# Nanobody replacements against a bacterial ParE-like toxin

The target is the type II bacterial toxin-antitoxin system ParE-like toxin domain-containing protein.

Target sequence: MIEVCQSNGFRRAYKRLNPNQKADVDDAVSAIVQDPTQGEAKRGDLAGVFVYKFQCVGSRFLLAYEYDPQTRRLLLVGAHENFYRDLKR

Starting nanobody, numbered sequentially rather than by an antibody scheme: QVQLVESGGGLVQPGGSLRLSCVASGFTFSSGSNYVMGWFRQAPGKEREGLSRISFLLGGSTSYSDSVKGRFTISRDNAKNTVYLQMNSLKPEDTAVYYCARADKYVNGKWSYDYWGQGTQVTVSS

Backbone model:
């Protein structure tokens, strides 16, 4: 069983979502649980972080995470605007 | 062996309510599991229609088709290994066989449902 861990940043972002958005985010999380290589590996300040792009209620969302064979650590989810600024905080 | 068994169907008047149950065996409901369960229906001569889906990840999110949104509520009870569909404000057009299903794979933006129950008949008529 893959363990899914949530950062405080992810928890806050997820809590603000409406139910339909949460459903699409849960699907995105399922995608990276099943295959964590689907995200784009980031570099520099974000080395070790992956970002998965998906549609969330008609809008483009990003899901940032880290992984190893046993875990997925969810770092942030949200629309593209300010996403990388918020991820680096 | 994964098995899903629906129950709770029957005859009901327009405006009435029913609660469907889907008891699972061959696996145990566990929060953090990477599968979803859903409810579907099929009326005679029509294609099977997806109605609702419940996740086992994170907060257990739910989603609904436009045809049932606001009237139907999906829920689950892990201790009883059961998914429910509470159906309110039933209409004659809700008459169908209702199916419970489980999907393990999320591929190309869609869940692939490989496990299905046998269905339970719901008839909404005066």
């Amino acid at each position: 069983m893959i363990e899914v861990c949530q950062s405080n940043g992810f928890r806050r972002a997820y809590k603000r979502l409406n139910p339909n958005q949460k459903a699409d985010v849960d699907d995105a999380v399922s995608a990276i649980v099943q295959d964590p290589t689907q995200g784009e590996a980031k570099r520099g300040d974000l080395a070790g972080v992956f970002v998965y792009k998906f549609q969330c209620v008609g809008s483009r969302f990003l899901l940032a995470y880290e992984y190893d064979p046993q875990t997925r650590r969810l770092l942030l989810v949200g629309a593209h605007e300010n996403f990388y600024r918020d991820l680096k905080r | 062996q994964v098995q899903l068994v629906e129950s709770g169907g029957g005859l009901v008047q327009p405006g009435g309510s029913l609660r469907l149950s889907c008891v699972a065996s061959g696996f145990t409901f566990s929060s953090g599991s990477n599968y979803v369960m859903g409810w579907f229906r099929q009326a005679p001569g029509k294609e099977r229609e997806g109605l609702s889906r419940i996740s086992f990840l994170l907060g257990g999110s739910t989603s609904y088709s436009d045809s049932v949104k606001g009237r139907f509520t999906i829920s689950r009870d892990n201790a009883k290994n059961t998914v429910y569909l509470q159906m309110n404000s039933l209409k004659p057009e809700d008459t169908a066989v209702y199916y419970c299903a489980r999907a393990d794979k999320y591929v190309n933006g869609k869940w692939s449902y490989d496990y299905w129950g046998q269905g339970t008949q719901v008839t909404v008529s005066s």

All structures and effects on binding are computed, and none has been tested experimentally.

## Leucine 58 to arginine, glycine 60 to tyrosine

These two CDR2 replacements likely disfavor complex formation strongly. The binder's Leu58 lies against target Gln6, Phe10, Tyr14, Asp26 and Val29, whereas Gly60 only grazes Asp26. A charge may sit poorly on this partly hydrophobic patch, but the mutant has no reliable bound model to inspect. The starting sequence remains the best design so far.

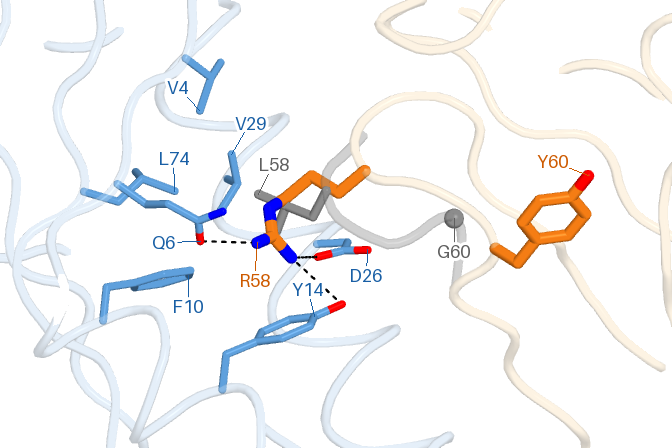
Leucine 58 to arginine and glycine 60 to tyrosine near target Phe10, Tyr14 and Val29, with old side chains gray, new ones orange and target residues blue. Here and below, any dashes link polar atoms that lie close in one sampled model; the description keeps to bonds found in a majority of the models.

## Leucine 58 to glutamate, glycine 59 to valine, tyrosine 106 to methionine

This mutant is predicted to lose much of its affinity and cannot be placed confidently. Glutamate brings the opposite charge to the Leu58 patch, and valine adds bulk where Gly59 skims target Tyr14. In CDR3, methionine removes a ring that rests on target Asp27 and Ala31. Any of the three could be responsible.

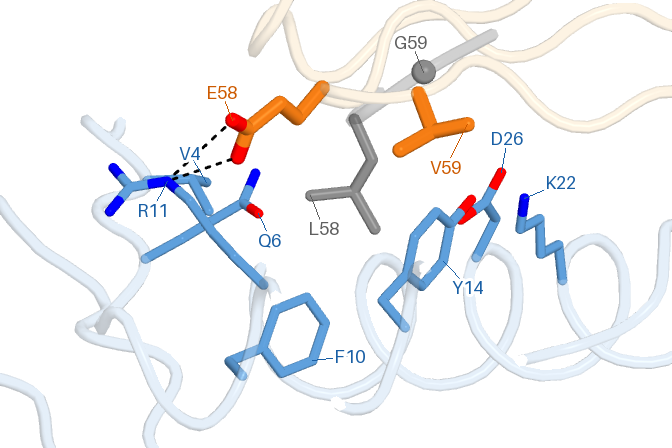
Leucine 58 to glutamate and glycine 59 to valine near target Phe10, Tyr14 and Asp26.

## Asparagine 34 to aspartate, serine 55 to tyrosine, leucine 57 to phenylalanine

The expected consequence is weakened binding. In CDR1, Asp34 keeps the hydrogen bond to target Ser30 and adds one to Gln34, but loses contact with Val33. In CDR2, Tyr55 gives up serine's hydrogen bond to target Asp26, while Phe57 keeps target Val29 and trades Ser30 for Val4. Leu58 also leaves target Phe10, suggesting that the larger rings disturb the loop's fit.

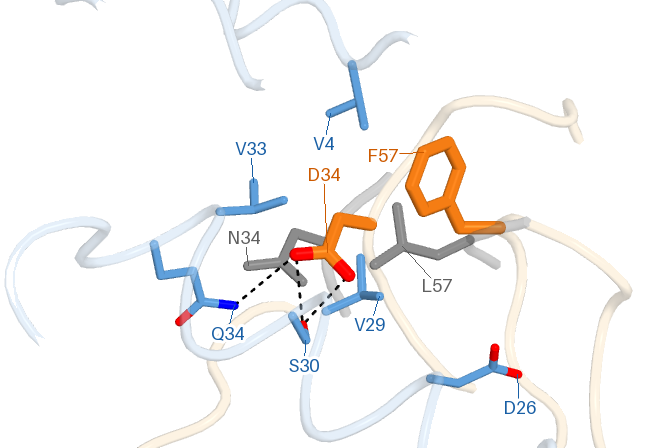
Asparagine 34 to aspartate and leucine 57 to phenylalanine near target Val4, Val29, Ser30 and Gln34.

## Leucine 57 to arginine, aspartate 104 to histidine

With Arg57 and His104, predicted binding suffers badly, and no convincing complex emerges. Leu57 normally covers Val29 and Ser30 on a target helix, where a long, charged side chain may fit poorly. Asp104 in CDR3 has a backbone hydrogen bond to target Gln34, so the cost of replacing its side chain is less clear.

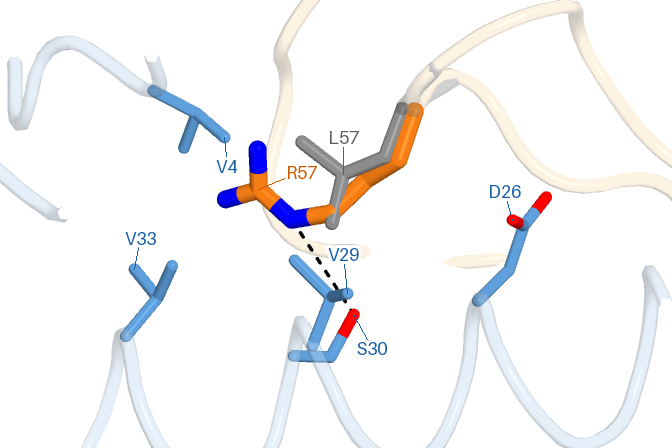
Leucine 57 to arginine near target Val29, Ser30 and Val33.

## Arginine 53 to glutamate, tryptophan 111 to tyrosine

Relative to the starting design, this mutant probably binds far worse, and its placement is uncertain. Arg53 in CDR2 forms a salt bridge with target Asp27, which glutamate would be expected to repel. Trp111 in CDR3 hydrogen-bonds to the same aspartate and leans on target Ser30, an arrangement tyrosine may not reproduce.

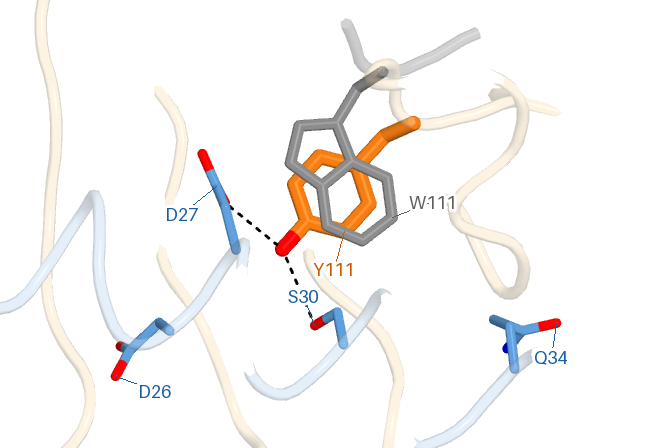
Tryptophan 111 to tyrosine near target Asp27 and Ser30.

## Serine 55 to asparagine, serine 112 to threonine

Together, Asn55 and Thr112 strengthen the modeled association with the target. Asn55 stays against target Asp26 but lacks serine's hydrogen bond, and CDR3 position 112 makes no lasting contact before or after. The contacts do not explain the gain. Both replacements are carried forward in the best design so far.

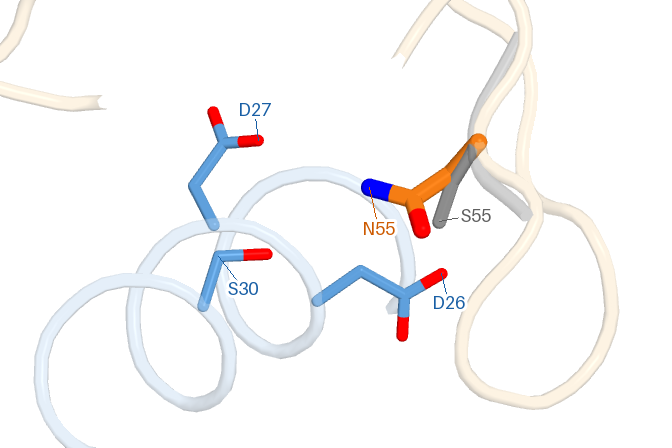
Serine 55 to asparagine near target Asp26, Asp27 and Ser30.

## Asparagine 55 to tyrosine, glycine 60 to serine, serine 61 to histidine

These CDR2 replacements likely leave complex formation about the same. Tyr55 adds a hydrogen bond to target Asp27, while Arg53 loses its salt bridge there. Ser61 touches target Lys22 and Ala23 and hydrogen-bonds to Asp26; His61 instead bonds to target Tyr14 and rests on Tyr14 and Asp26. Ser60 makes no persistent contact. Gains and losses may cancel, and the mutant is not kept.

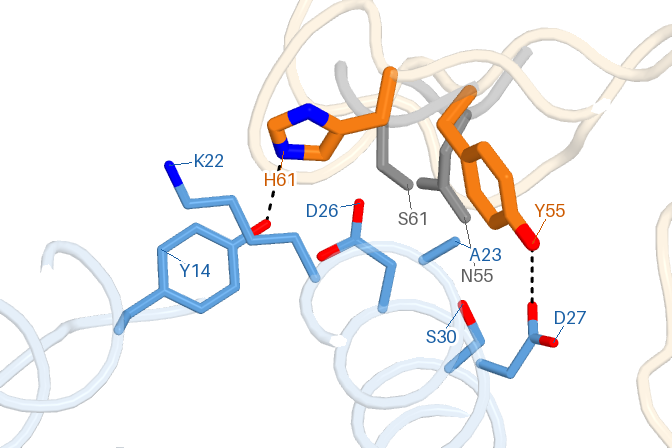
Serine 61 to histidine and asparagine 55 to tyrosine near target Tyr14, Asp26 and Asp27.

## Serine 30 to lysine, tyrosine 106 to aspartate

This pair sharply reduces predicted affinity, leaving no dependable bound structure. The binder's Ser30, in CDR1, has no stable target contact to lose. Asp106 is the more obvious suspect, since it substitutes a carboxylate for the ring lying on target Ala31 and the acidic Asp27.

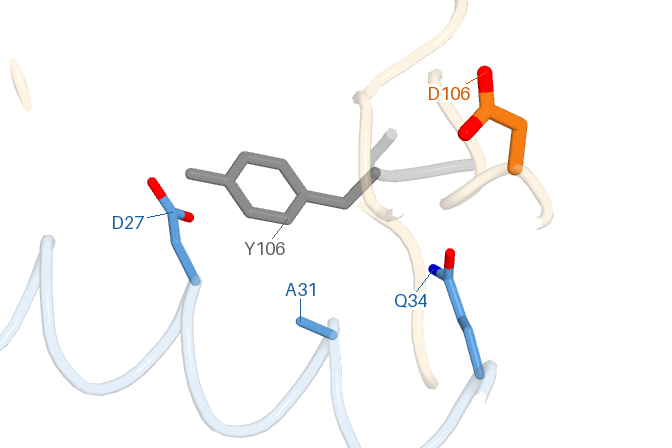
Tyrosine 106 to aspartate, superimposed on the earlier design's pose, near target Asp27, Ala31 and Gln34.

## Serine 61 to threonine, tryptophan 111 to glutamine

The computed result is greatly weakened binding, with no trustworthy pose. Threonine retains a hydroxyl, but its extra methyl may disturb the hydrogen bonds to target Asp26. Glutamine can donate a hydrogen bond, yet lacks the broad face that Trp111 lays against target Asp27 and Ser30.

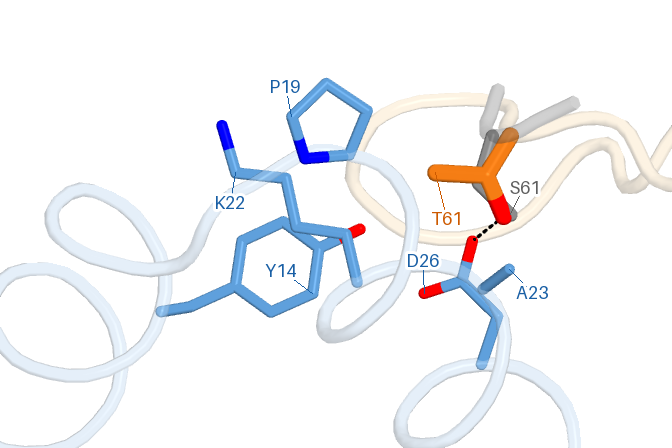
Serine 61 to threonine near target Lys22, Ala23 and Asp26.

## Leucine 58 to glutamate, tryptophan 111 to arginine

With Glu58 and Arg111, binding is expected to suffer severely, and the complex is poorly defined. Charges replace both the leucine against target Phe10 and Tyr14 and the indole over Asp27 and Ser30. Arginine could in principle pair with target Asp27, but that evidently does not rescue this combination.

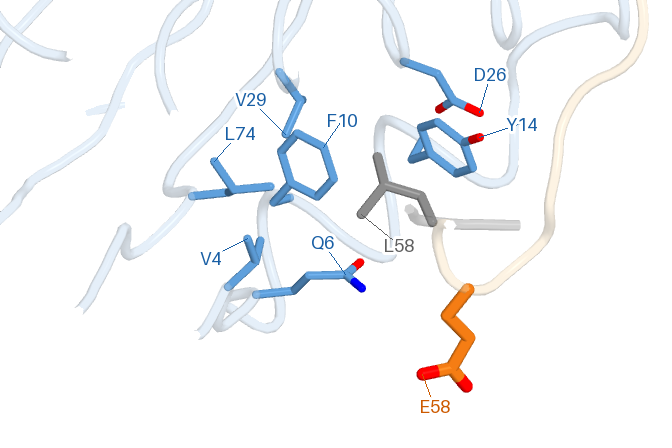
Leucine 58 to glutamate, superimposed on the earlier design's pose, near target Phe10, Tyr14 and Val29.

## Asparagine 55 to leucine, lysine 105 to tyrosine

This mutant probably binds far worse than the best design so far. Leu55 still meets target Asp26, and Tyr105 in CDR3, like the lysine, merely brushes target Gln34. The losses lie elsewhere in CDR2, where Leu57, Leu58 and Ser61 part from target Val29, Phe10 and Lys22, respectively. The loop may be sitting less snugly.

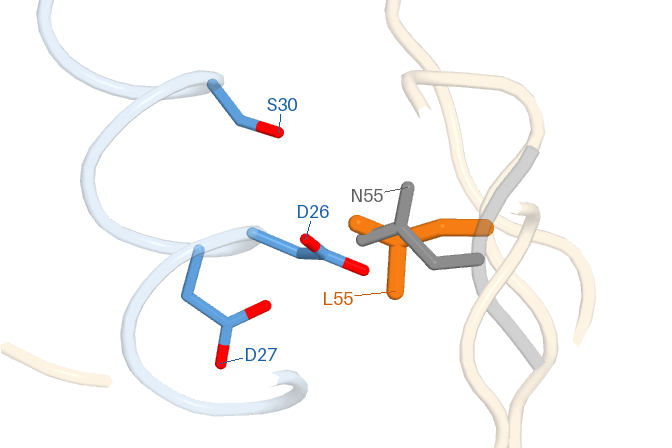
Asparagine 55 to leucine near target Asp26, Asp27 and Ser30.

## Serine 33 to threonine, arginine 53 to threonine

The two threonines greatly weaken the modeled association. Thr33 in CDR1 gains only a glancing contact with target Met1. Thr53 loses the salt bridge to target Asp27, and Ser61 loses its backbone hydrogen bond to target Asp26. Leaving these aspartates without a positive partner is a plausible cause.

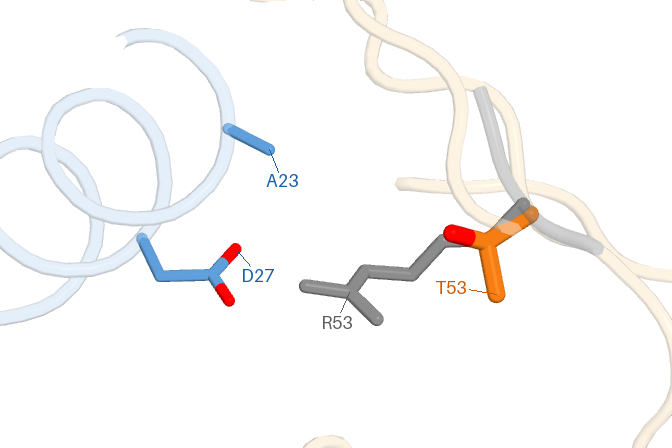
Arginine 53 to threonine near target Ala23 and Asp27.

## Asparagine 55 to arginine, lysine 105 to tyrosine

Arg55 with Tyr105 likely favors complex formation. Arg55 keeps the contact with target Asp26, reaches Ala23 and takes over the Asp27 salt bridge from the binder's Arg53. Ser61 loses target Lys22, and Tyr105 only grazes target Gln34.

This mutant differs from the Leu55 mutant only at position 55, so arginine accounts for the wide predicted gap between them, presumably through its reach and charge. Both replacements join the best design so far.

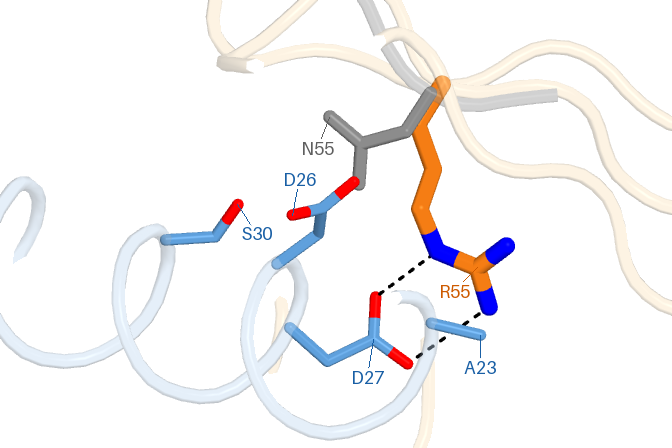
Asparagine 55 to arginine near target Ala23, Asp26 and Asp27.

## Arginine 55 to lysine, glycine 60 to glutamate, tyrosine 106 to histidine

This combination is predicted to reduce affinity greatly. Lys55 keeps the salt bridge to target Asp27 and adds hydrogen bonds to Ser30 and the Asp26 backbone, but loses Ala23. The binder's Arg53 regains its bridge. His106 retains only the backbone bond to target Gln34, Leu58 loses target Gln6, and Ser61 loses target Ala23 and its backbone bond to Asp26.

Glu60 makes no lasting contact and may be repelled by target Asp26. The added polar bonds apparently cannot offset these changes, though lysine's own effect is not isolated.

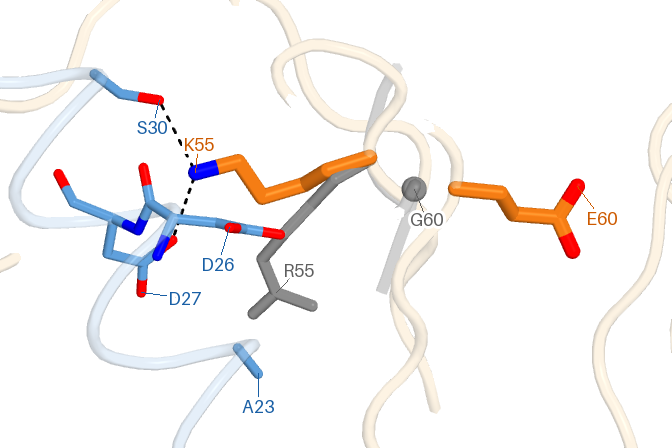
Arginine 55 to lysine and glycine 60 to glutamate near target Ala23, Asp26, Asp27 and Ser30.

## Serine 31 to aspartate, serine 33 to glutamate, aspartate 114 to serine

The predicted consequence is strengthened binding. None of the original residues holds a target contact, and of the new ones only Glu33 does, lying against target Met1. Asp31 in CDR1 and Ser114 in CDR3 could act through loop shape or charge distribution, so the credit cannot be assigned. All three are carried forward.

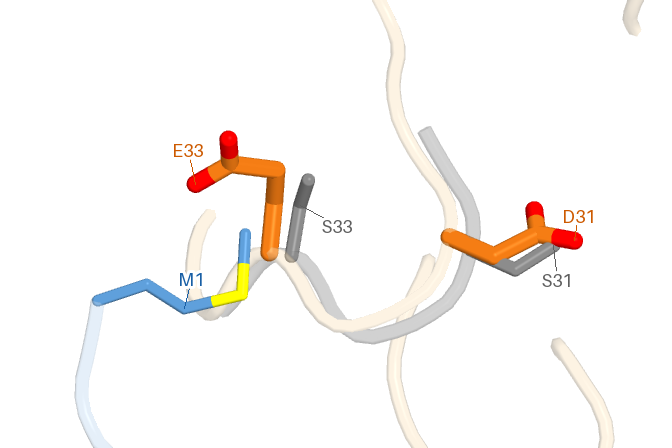
Serine 33 to glutamate and serine 31 to aspartate, with target Met1.

## Serine 30 to lysine, arginine 55 to serine

With Lys30 and Ser55, modeled binding suffers heavily, and neither replacement is kept. Binder position 30 still makes no firm contact. Ser55 recovers its hydrogen bond to target Asp26 but gives up Ala23 and the Asp27 salt bridge, which returns to the binder's Arg53. This fits a preference for Arg55, although an indirect penalty from Lys30 remains possible.

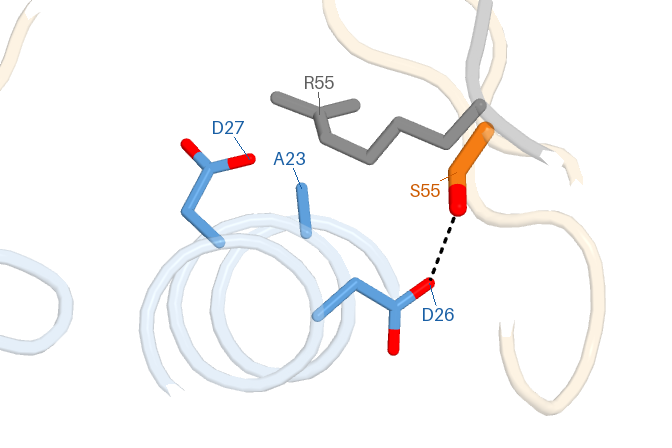
Arginine 55 to serine near target Ala23, Asp26 and Asp27.

## The final design and what the target wants

The best design overall carries serine 31 to aspartate, serine 33 to glutamate, serine 55 to arginine, lysine 105 to tyrosine, serine 112 to threonine and aspartate 114 to serine. It is predicted to bind far better than the starting nanobody, with a confidently modeled interface.

Final sequence: QVQLVESGGGLVQPGGSLRLSCVASGFTFSDGENYVMGWFRQAPGKEREGLSRIRFLLGGSTSYSDSVKGRFTISRDNAKNTVYLQMNSLKPEDTAVYYCARADYYVNGKWTYSYWGQGTQVTVSS

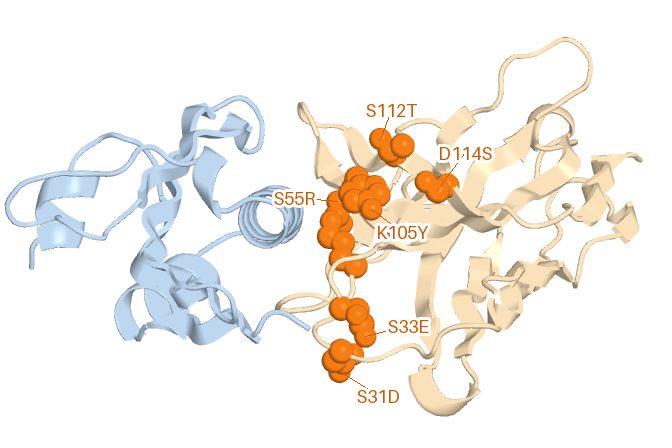
The final complex, with the target pale blue, the binder pale orange and side chains that differ from the start as orange spheres.

The predictions favor hydrophobic packing beside polar partners for the target's helical Asp26 and Asp27. In CDR2, that means Leu57 and Leu58 over the patch around target Phe10, Tyr14 and Val29, a small hydrogen-bonding Ser61 at target Asp26, and Arg55 spanning target Ala23 to Asp27, with Arg53 retained nearby. In CDR3, they favor the aromatic Tyr106 and Trp111 around target Asp27, with backbone bonds from positions 104 and 106 to target Gln34. CDR1 contributes the polar Asn34 at target Ser30 and Glu33 at target Met1.

The predictions disfavor mutants that put charge at binder positions 57 or 58, shrink or remove the rings at 106 or 111, or leave target Asp27 without a positive partner. Because every mutant combines replacements, most of these preferences remain inferences about the individual positions.